User: The target is the putative bacterial aldehyde dehydrogenase AldA.

Target sequence: MIYSRPGEKDAKVQFKTRYDNYINGEWVPPIGGQYFENITPVTGEVFCEVARSQAEDIELALDAAHAAKESWGKTSPAERALILNKIADRIEANLEMLAVAETWDNGKPIRETLNADLPLCIDHFRSYPRPGRHDQPN

Starting minibinder: DEQDLLIPLLLFIRRYARARRRGDEEEEEEAEEEARAAAENVLAKLVGVDDEAARYLVAEAGPIFSSSLS

The predicted pose of the binder on its target:
């Protein structure tokens, strides 16, 4: 399958010029205001800028994760599996877009990202973790 | 809309995978922490869970993203 290049009309992917950090539901510029250019191996050209986080940015994000830890620990295995399957559903619904985006980021052929990398990621979310109620072959 | 959340998640995880391949332990550690943080925040938005549940979900989901996309 042939896809339009990101940035073209009808492309599966439209990259923003700049991506900040996404912390506590909000886009937050990096402390220090620094970014790095993300260059696609496909063309050798810059396709977006991504926040260059400092230790302070990472600490904010990890503190938020730590604050949520107690609530998640009370969630049942079945509820966790449901949430992980919702993640898989969202990735699957955007499969072609994410496959093209991955190709643009790492240069892998689209057949590999579309048919291997992303489907494997989806499968991992759908399989992880499983209670001990799986049928067992004899 | 979903692209605005999913694309940064992918890019942060790919940065970690690139750092790991180069063997730069300092960059790899930073990239892993950034990938976890990005995954937590994006997952909260994508699946509609509250911030507390989403933050903890990252501890279980981040390694899945890293291993699946490297």
């Amino acid at each position: 399958m042939i896809y339009s290049r990101p940035g073209e009309k009808d492309a599966k992917v439209q990259f923003k010029t700049r991506y900040d950090n996404y912390i506590n539901g909000e886009w937050v510029p990096p402390i220090g205001g620094q970014y790095f250019e993300n260059i696609t191996p496909v063309t050798g050209e810059v396709f977006c800028e991504v926040a260059r986080s400092q230790a302070e940015d990472i600490e904010l994000a990890l503190d938020a994760a730590h604050a949520a830890k107690e609530s998640w620990g009370k969630t049942s295995p079945a509820e966790r599996a449901l949430i992980l399957n919702k993640i898989a559903d969202r990735i699957e619904a955007n499969l072609e877009m994410l496959a093209v985006a991955e190709t643009w980021d790492n240069g892998k052929p689209i057949r590999e990202t579309l048919n291997a990398d992303l489907p494997l990621c989806i499968d991992h979310f759908r399989s992880y973790p499983r209670p001990g109620r799986h049928d067992q072959p004899n | 809309d979903e692209q605005d959340l999913l694309i940064p998640l992918l890019l942060f995880i790919r940065r970690y995978a690139r750092a790991r391949r180069r063997g730069d332990e300092e960059e790899e550690e930073e990239a892993e922490e950034e990938a976890r943080a990005a995954a937590e925040n994006v997952l909260a938005k994508l699946v509609g869970v509250d911030d507390e549940a989403a933050r903890y979900l990252v501890a279980e989901a981040g390694p899945i993203f890293s291993s699946s996309l490297s």

Reply: Structures and changes in binding alike are predictions here, not measurements.

User: The first trial changes Arg55 to Ile and Ile64 to Phe in the binder's third helix. Arg55 hydrogen-bonds to target Asn24 and touches Ala64, Ala65 and Ala68, while Ile64 meets target His124, Phe125 and Tyr128. What happens?

Reply: By the model, binding is about as likely as before, so the starting design remains the incumbent. Ile55 gives up the hydrogen bond and touches target Ala65 and His66, while Phe64 keeps only Tyr128. The lost contacts seem dispensable.

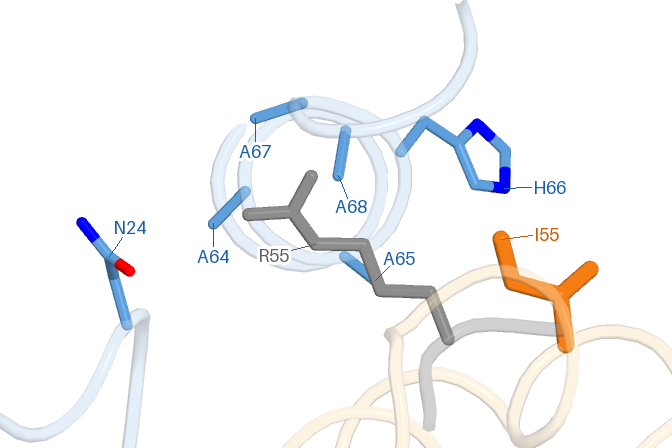
Arg55 to Ile near target Asn24, Ala65 and His66, with the old side chain gray, the new one orange and target residues blue. Each close-up shows one of several predicted models, with close polar atoms joined by dashes; the discussion ignores those that don't recur across predictions.

User: What about Leu6 to Ile with Phe65 to Ile? Leu6, in the first helix, rests against target Asn94, Met97 and Leu98, and Phe65, in the third, against Ile91, Cys121 and Phe125.

Reply: This variant is less likely to bind, by the model, which cannot place it reliably. Both positions stay hydrophobic, so shape may matter: isoleucine branches close to the backbone and lacks phenylalanine's broad ring.

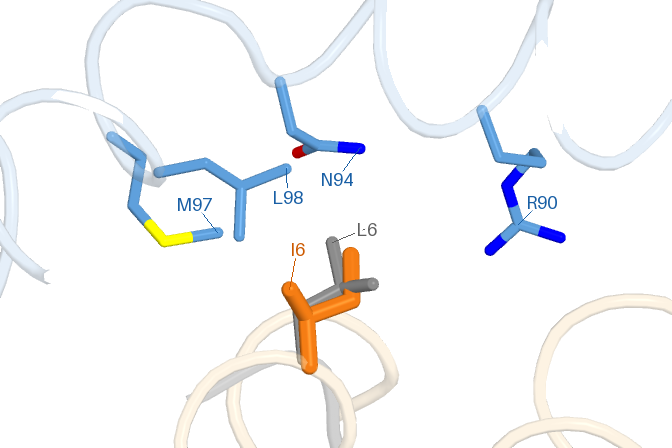
Leu6 to Ile beside target Asn94, Met97 and Leu98.

User: Next come Gln3 to Glu and Tyr56 to Phe. Gln3 hydrogen-bonds to the backbone of target Lys12 and touches Met97. Tyr56, in the third helix, lies against target Ala68, Lys69 and Trp72.

Reply: The model rates binding less likely and finds no dependable arrangement. Glutamate cannot donate a hydrogen bond as glutamine does, and phenylalanine lacks tyrosine's hydroxyl, but neither loss can be singled out.

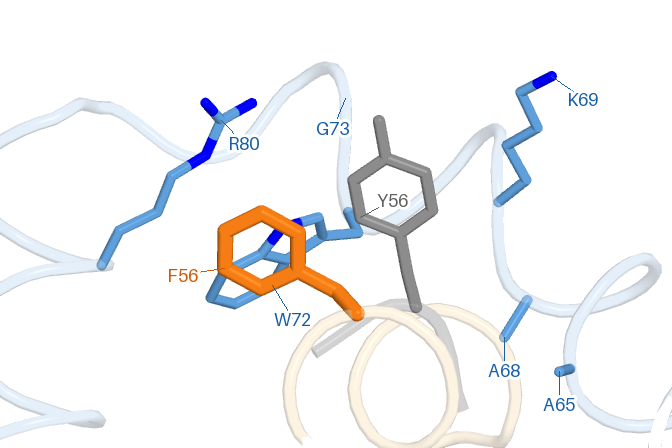
Tyr56 to Phe, laid onto the earlier design's pose, near target Ala68, Lys69 and Trp72.

User: And Glu40 to Gln with Ile64 to Glu? Glu40, in the second helix, touches target Ala65, and Ile64 meets target His124, Phe125 and Tyr128.

Reply: The predicted chance of binding is essentially unchanged, and the incumbent stays. Gln40 still touches Ala65, Glu64 keeps only His124, and binder Ala53 picks up target Trp72. Position 64 has now accepted both a ring and a charge, suggesting that its hydrophobic contacts contribute little here.

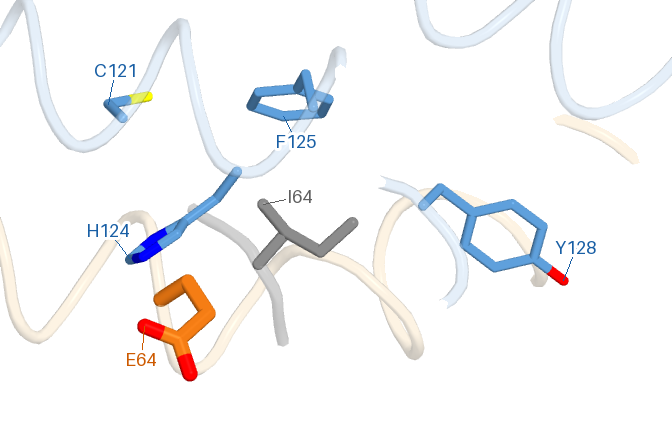
Ile64 to Glu near target His124, Phe125 and Tyr128.

User: How do Asp4 to Tyr and Leu10 to Lys fare? In the first helix, Asp4 only grazes target Lys16, Tyr19 and Trp27, while Leu10 sits against Ala101 and Glu102.

Reply: They leave the design less likely to bind, by the model, with its placement uncertain. Lysine might seem to suit target Glu102, but it replaces a compact hydrophobic side chain. Removing the negative charge near target Lys16 could also cost something.

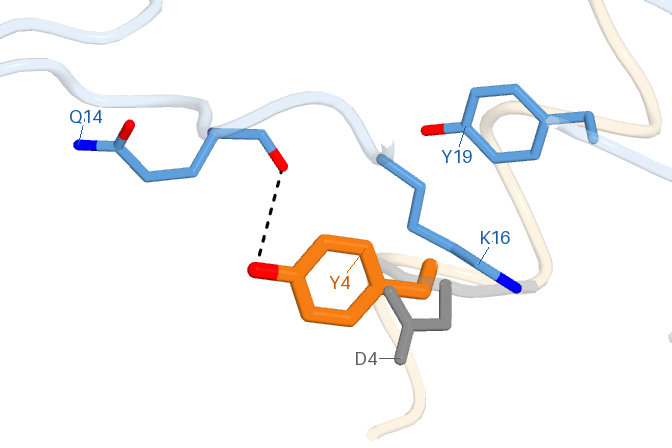
Asp4 to Tyr near target Gln14, Lys16 and Tyr19.

User: Suppose Leu11 to Lys is paired with Glu33 to Gln. Leu11 nestles among target Tyr19, Phe47 and Asp105, and Glu33, in the second helix, touches target Ile58 and Leu62.

Reply: Binding becomes less likely in the model, and no trustworthy complex emerges. Burying a charge between aromatic rings may cost more than Asp105 can repay, though the Glu33 edit could contribute.

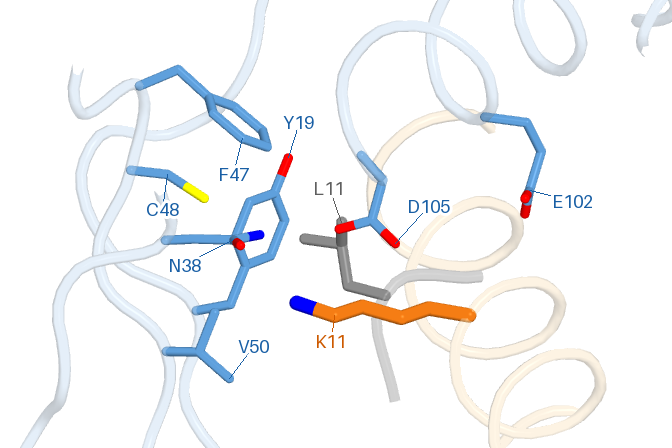
Leu11 to Lys among target Tyr19, Phe47 and Asp105.

User: What of Leu11 to Phe, at that same site, with Leu5 to Gly? Leu5 leans on target Tyr22 and Trp27.

Reply: The model finds this pair less likely to bind and cannot settle its position. Glycine removes the side chain facing those rings and tends to loosen a helix, while phenylalanine may crowd the space Leu11 fills. Either could be responsible.

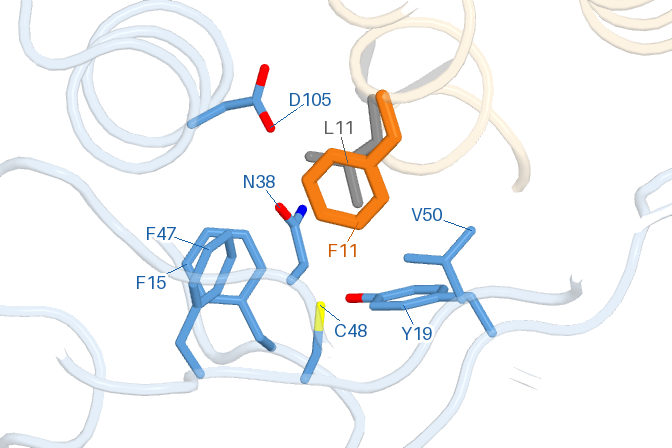
Leu11 to Phe near target Tyr19, Phe47 and Val50.

User: The next trial combines Gln3 to Leu and Asp4 to Gln. Gln3 contacts the target's Lys12 backbone and Met97, and Asp4 skims Lys16, Tyr19 and Trp27.

Reply: The result is less likely to bind, by the model, without a reliable structure. Leucine cannot make the side-chain hydrogen bond, and glutamine removes the charge near Lys16, so this end of the helix may benefit from its original polar groups.

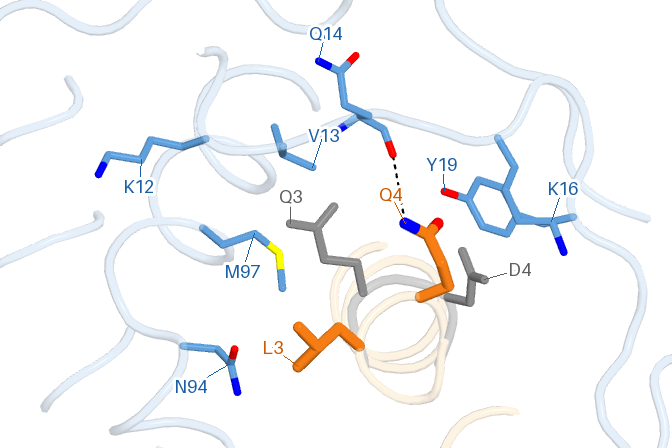
Gln3 to Leu and Asp4 to Gln near target Lys12, Lys16 and Met97.

User: What do Ile64 to Thr and Leu69 to Ala do? Ile64 meets target His124, Phe125 and Tyr128, and Leu69, in the binder's tail, touches target Asp117 and Leu118.

Reply: They make binding less likely, according to the model, and the docking is doubtful. Since position 64 tolerated other edits, suspicion falls on shortening Leu69, although threonine's poor fit to helices may matter too.

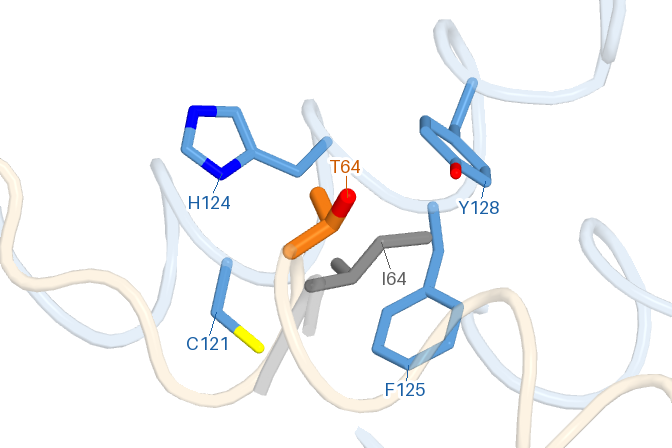
Ile64 to Thr beside target His124, Phe125 and Tyr128.

User: Consider Val49 to Tyr and Glu60 to Ser. Val49, in the loop before the third helix, touches target Ile83. Glu60, within that helix, hydrogen-bonds to target Trp72 and lies against it and Tyr128.

Reply: The model judges the variant less likely to bind and offers no firm placement. Serine is probably too short to reach Trp72, and tyrosine may be too bulky for the loop site.

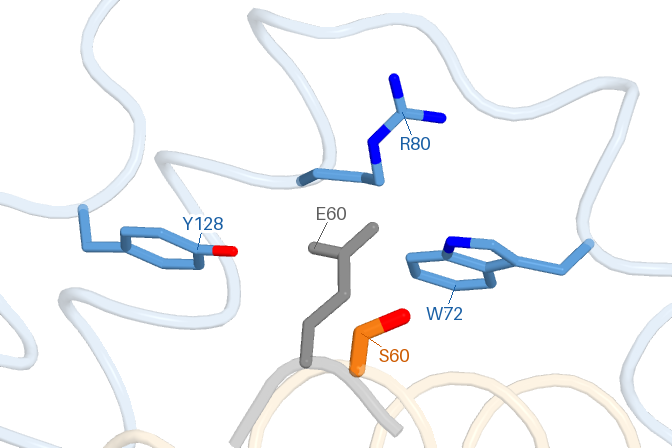
Glu60 to Ser near target Trp72, Arg80 and Tyr128.

User: How about Asp4 to Ile with Phe65 to Tyr? Asp4 lightly contacts target Lys16, Tyr19 and Trp27, and Phe65 sits among target Ile91, Cys121 and Phe125.

Reply: By the model, this design is less likely to bind, and its orientation is unresolved. Tyrosine would bring a hydroxyl into nonpolar surroundings. However, every variant replacing Asp4 so far has also declined, so the cause is ambiguous.

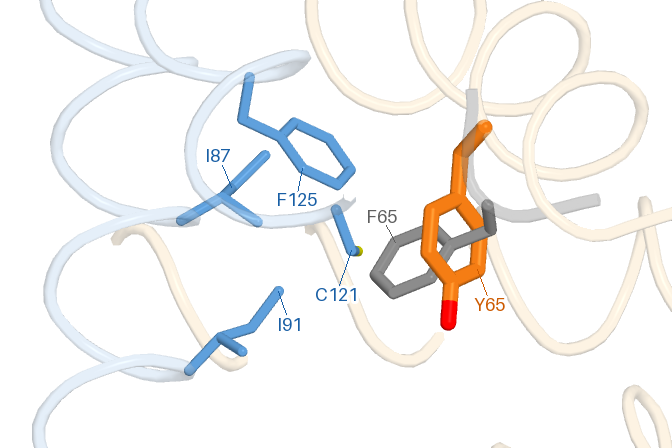
Phe65 to Tyr, laid onto the earlier design's pose, near target Ile91, Cys121 and Phe125.

User: Now take Arg14 to Asn and Val49 to Leu. Arg14, in the first helix, forms a salt bridge with target Asp105 and touches Asn106. Val49 touches target Ile83.

Reply: This variant is more likely to bind, by the model, and becomes the incumbent. Asn14 hydrogen-bonds to Asp105, while Leu49 only brushes Ile83. Binder Asp4 gains a salt bridge with target Lys16, and binder Glu2 and Ala37 settle against target Asn94 and Leu62 respectively, though Gln3 loses its backbone hydrogen bond. A short polar side chain may fit better beside Asp105, but the edits share the credit.

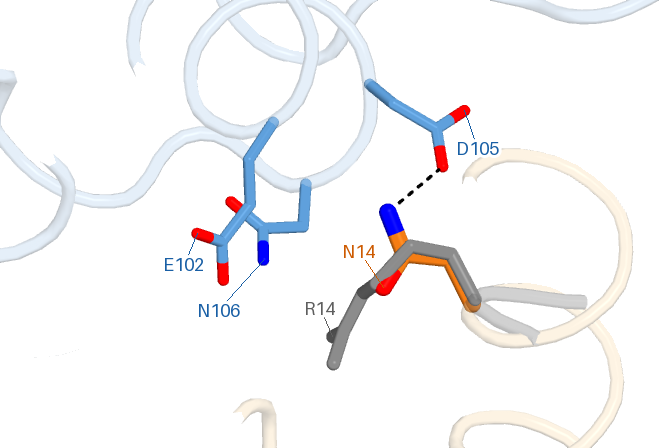
Arg14 to Asn beside target Glu102, Asp105 and Asn106.

User: On that incumbent, what follows from Ile7 to Lys and Phe65 to Tyr? Ile7, in the first helix, is surrounded by target Val13, Phe15, Tyr19 and Met97, and Phe65 by Ile91, Cys121 and Phe125.

Reply: Binding is far less likely, the model predicts, and no credible complex forms. Both edits put polar groups into hydrophobic sites, and the lysine's charge is plausibly the more costly.

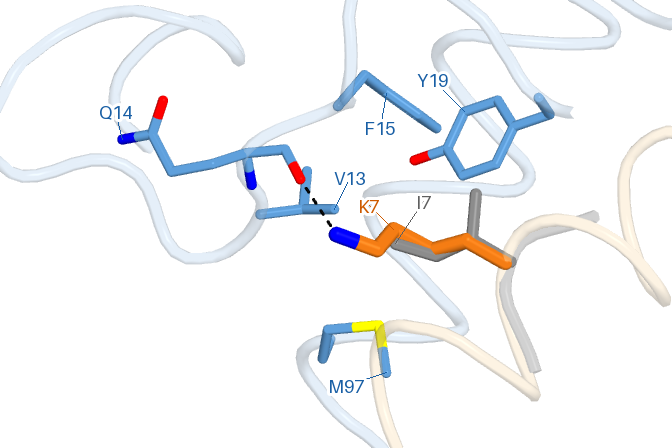
Ile7 to Lys among target Val13, Phe15, Tyr19 and Met97.

User: And Asp4 to Trp with Leu69 to Arg? Asp4 now has its salt bridge with target Lys16, while Leu69 just skims target Glu102, Asp117 and Leu118.

Reply: The model makes this one far less likely to bind, with no secure placement. Tryptophan cannot keep the salt bridge, which may explain part of the drop. Leu69's faint contacts say little about the arginine's role.

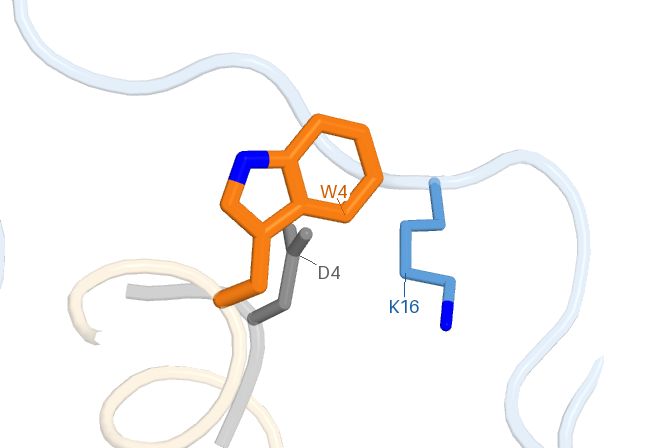
Asp4 to Trp beside target Lys16.

User: What happens with Pro8 to Ser and Ala61 to Met? Pro8, in the first helix, rests on target Tyr19 and Trp27. Binder Ala61, in the third, touches target Phe125.

Reply: The design is far more likely to bind, by the model, and takes over as incumbent. Ser8 keeps Trp27, Met61 reaches Cys121 as well as Phe125, and the binder shifts. Its Gln3 and Asn14 gain hydrogen bonds to target Asn94 and Asn106 respectively, and Leu10 meets target Leu98. The Asp4 salt bridge goes, as do Glu2's packing against Asn94 and Leu6's against Met97. Methionine may fill space that alanine left empty, and removing proline may relax the helix, but neither edit is tested alone.

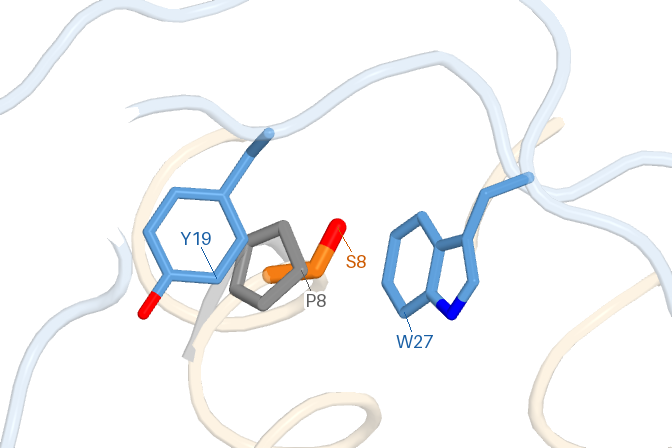
Pro8 to Ser near target Tyr19 and Trp27.

User: What about Gln3 to Glu with Asn41 to Gln? Gln3 now hydrogen-bonds to target Asn94 and touches Met97. Asn41, in the second helix, contacts target Tyr22 and Ile23 and hydrogen-bonds to the backbone of target Asn24 and Ala61.

Reply: The modelled likelihood of binding hardly moves, so the incumbent holds. Gln41 preserves its contacts, probably because it offers the same amide. Glu3 keeps Met97 but loses the hydrogen bond. Its tolerance here suggests that the earlier decline with Glu3 involved the Tyr56 edit or the earlier pose.

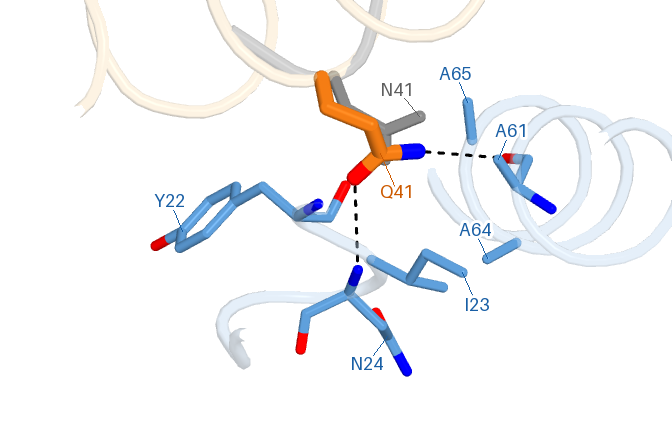
Asn41 to Gln near target Tyr22, Ile23, Asn24 and Ala61.

User: Which design is best overall?

Reply: The incumbent, carrying Pro8 to Ser, Arg14 to Asn, Val49 to Leu and Ala61 to Met. By the model, it is far more likely to bind than the start, with a confidently predicted interface.

Final sequence: DEQDLLISLLLFINRYARARRRGDEEEEEEAEEEARAAAENVLAKLVGLDDEAARYLVAEMGPIFSSSLS

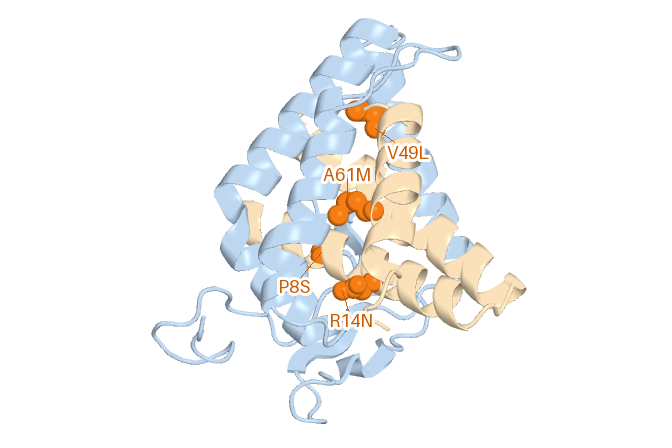
The whole final complex, with the target pale blue, the binder pale orange and side chains that differ from the start as orange spheres.

User: What does this target want from a binder?

Reply: The predictions favor hydrophobic side chains along the first helix: Ile7 against target Val13, Phe15, Tyr19 and Met97, with leucines at 5, 6, 10 and 11. They favor polar partners for target Asp105 in binder Asn14 and Arg18, Asp4 near target Lys16, and an amide at 41 to meet the target's backbone.

In the shifted third helix, binder Tyr56, Leu57 and Met61 gather around target Phe125, while Phe65 now faces target Glu102, Asp117 and Leu118. The tolerance seen at binder positions 55 and 64 predates that shift and may not carry over.

The predictions favor serine over proline at 8 when paired with Met61, and disfavor lysine at 7, 10 or 11, glycine at 5, and replacing Asp4 or Phe65. Every trial pairs edits, so these preferences for individual positions remain inferences.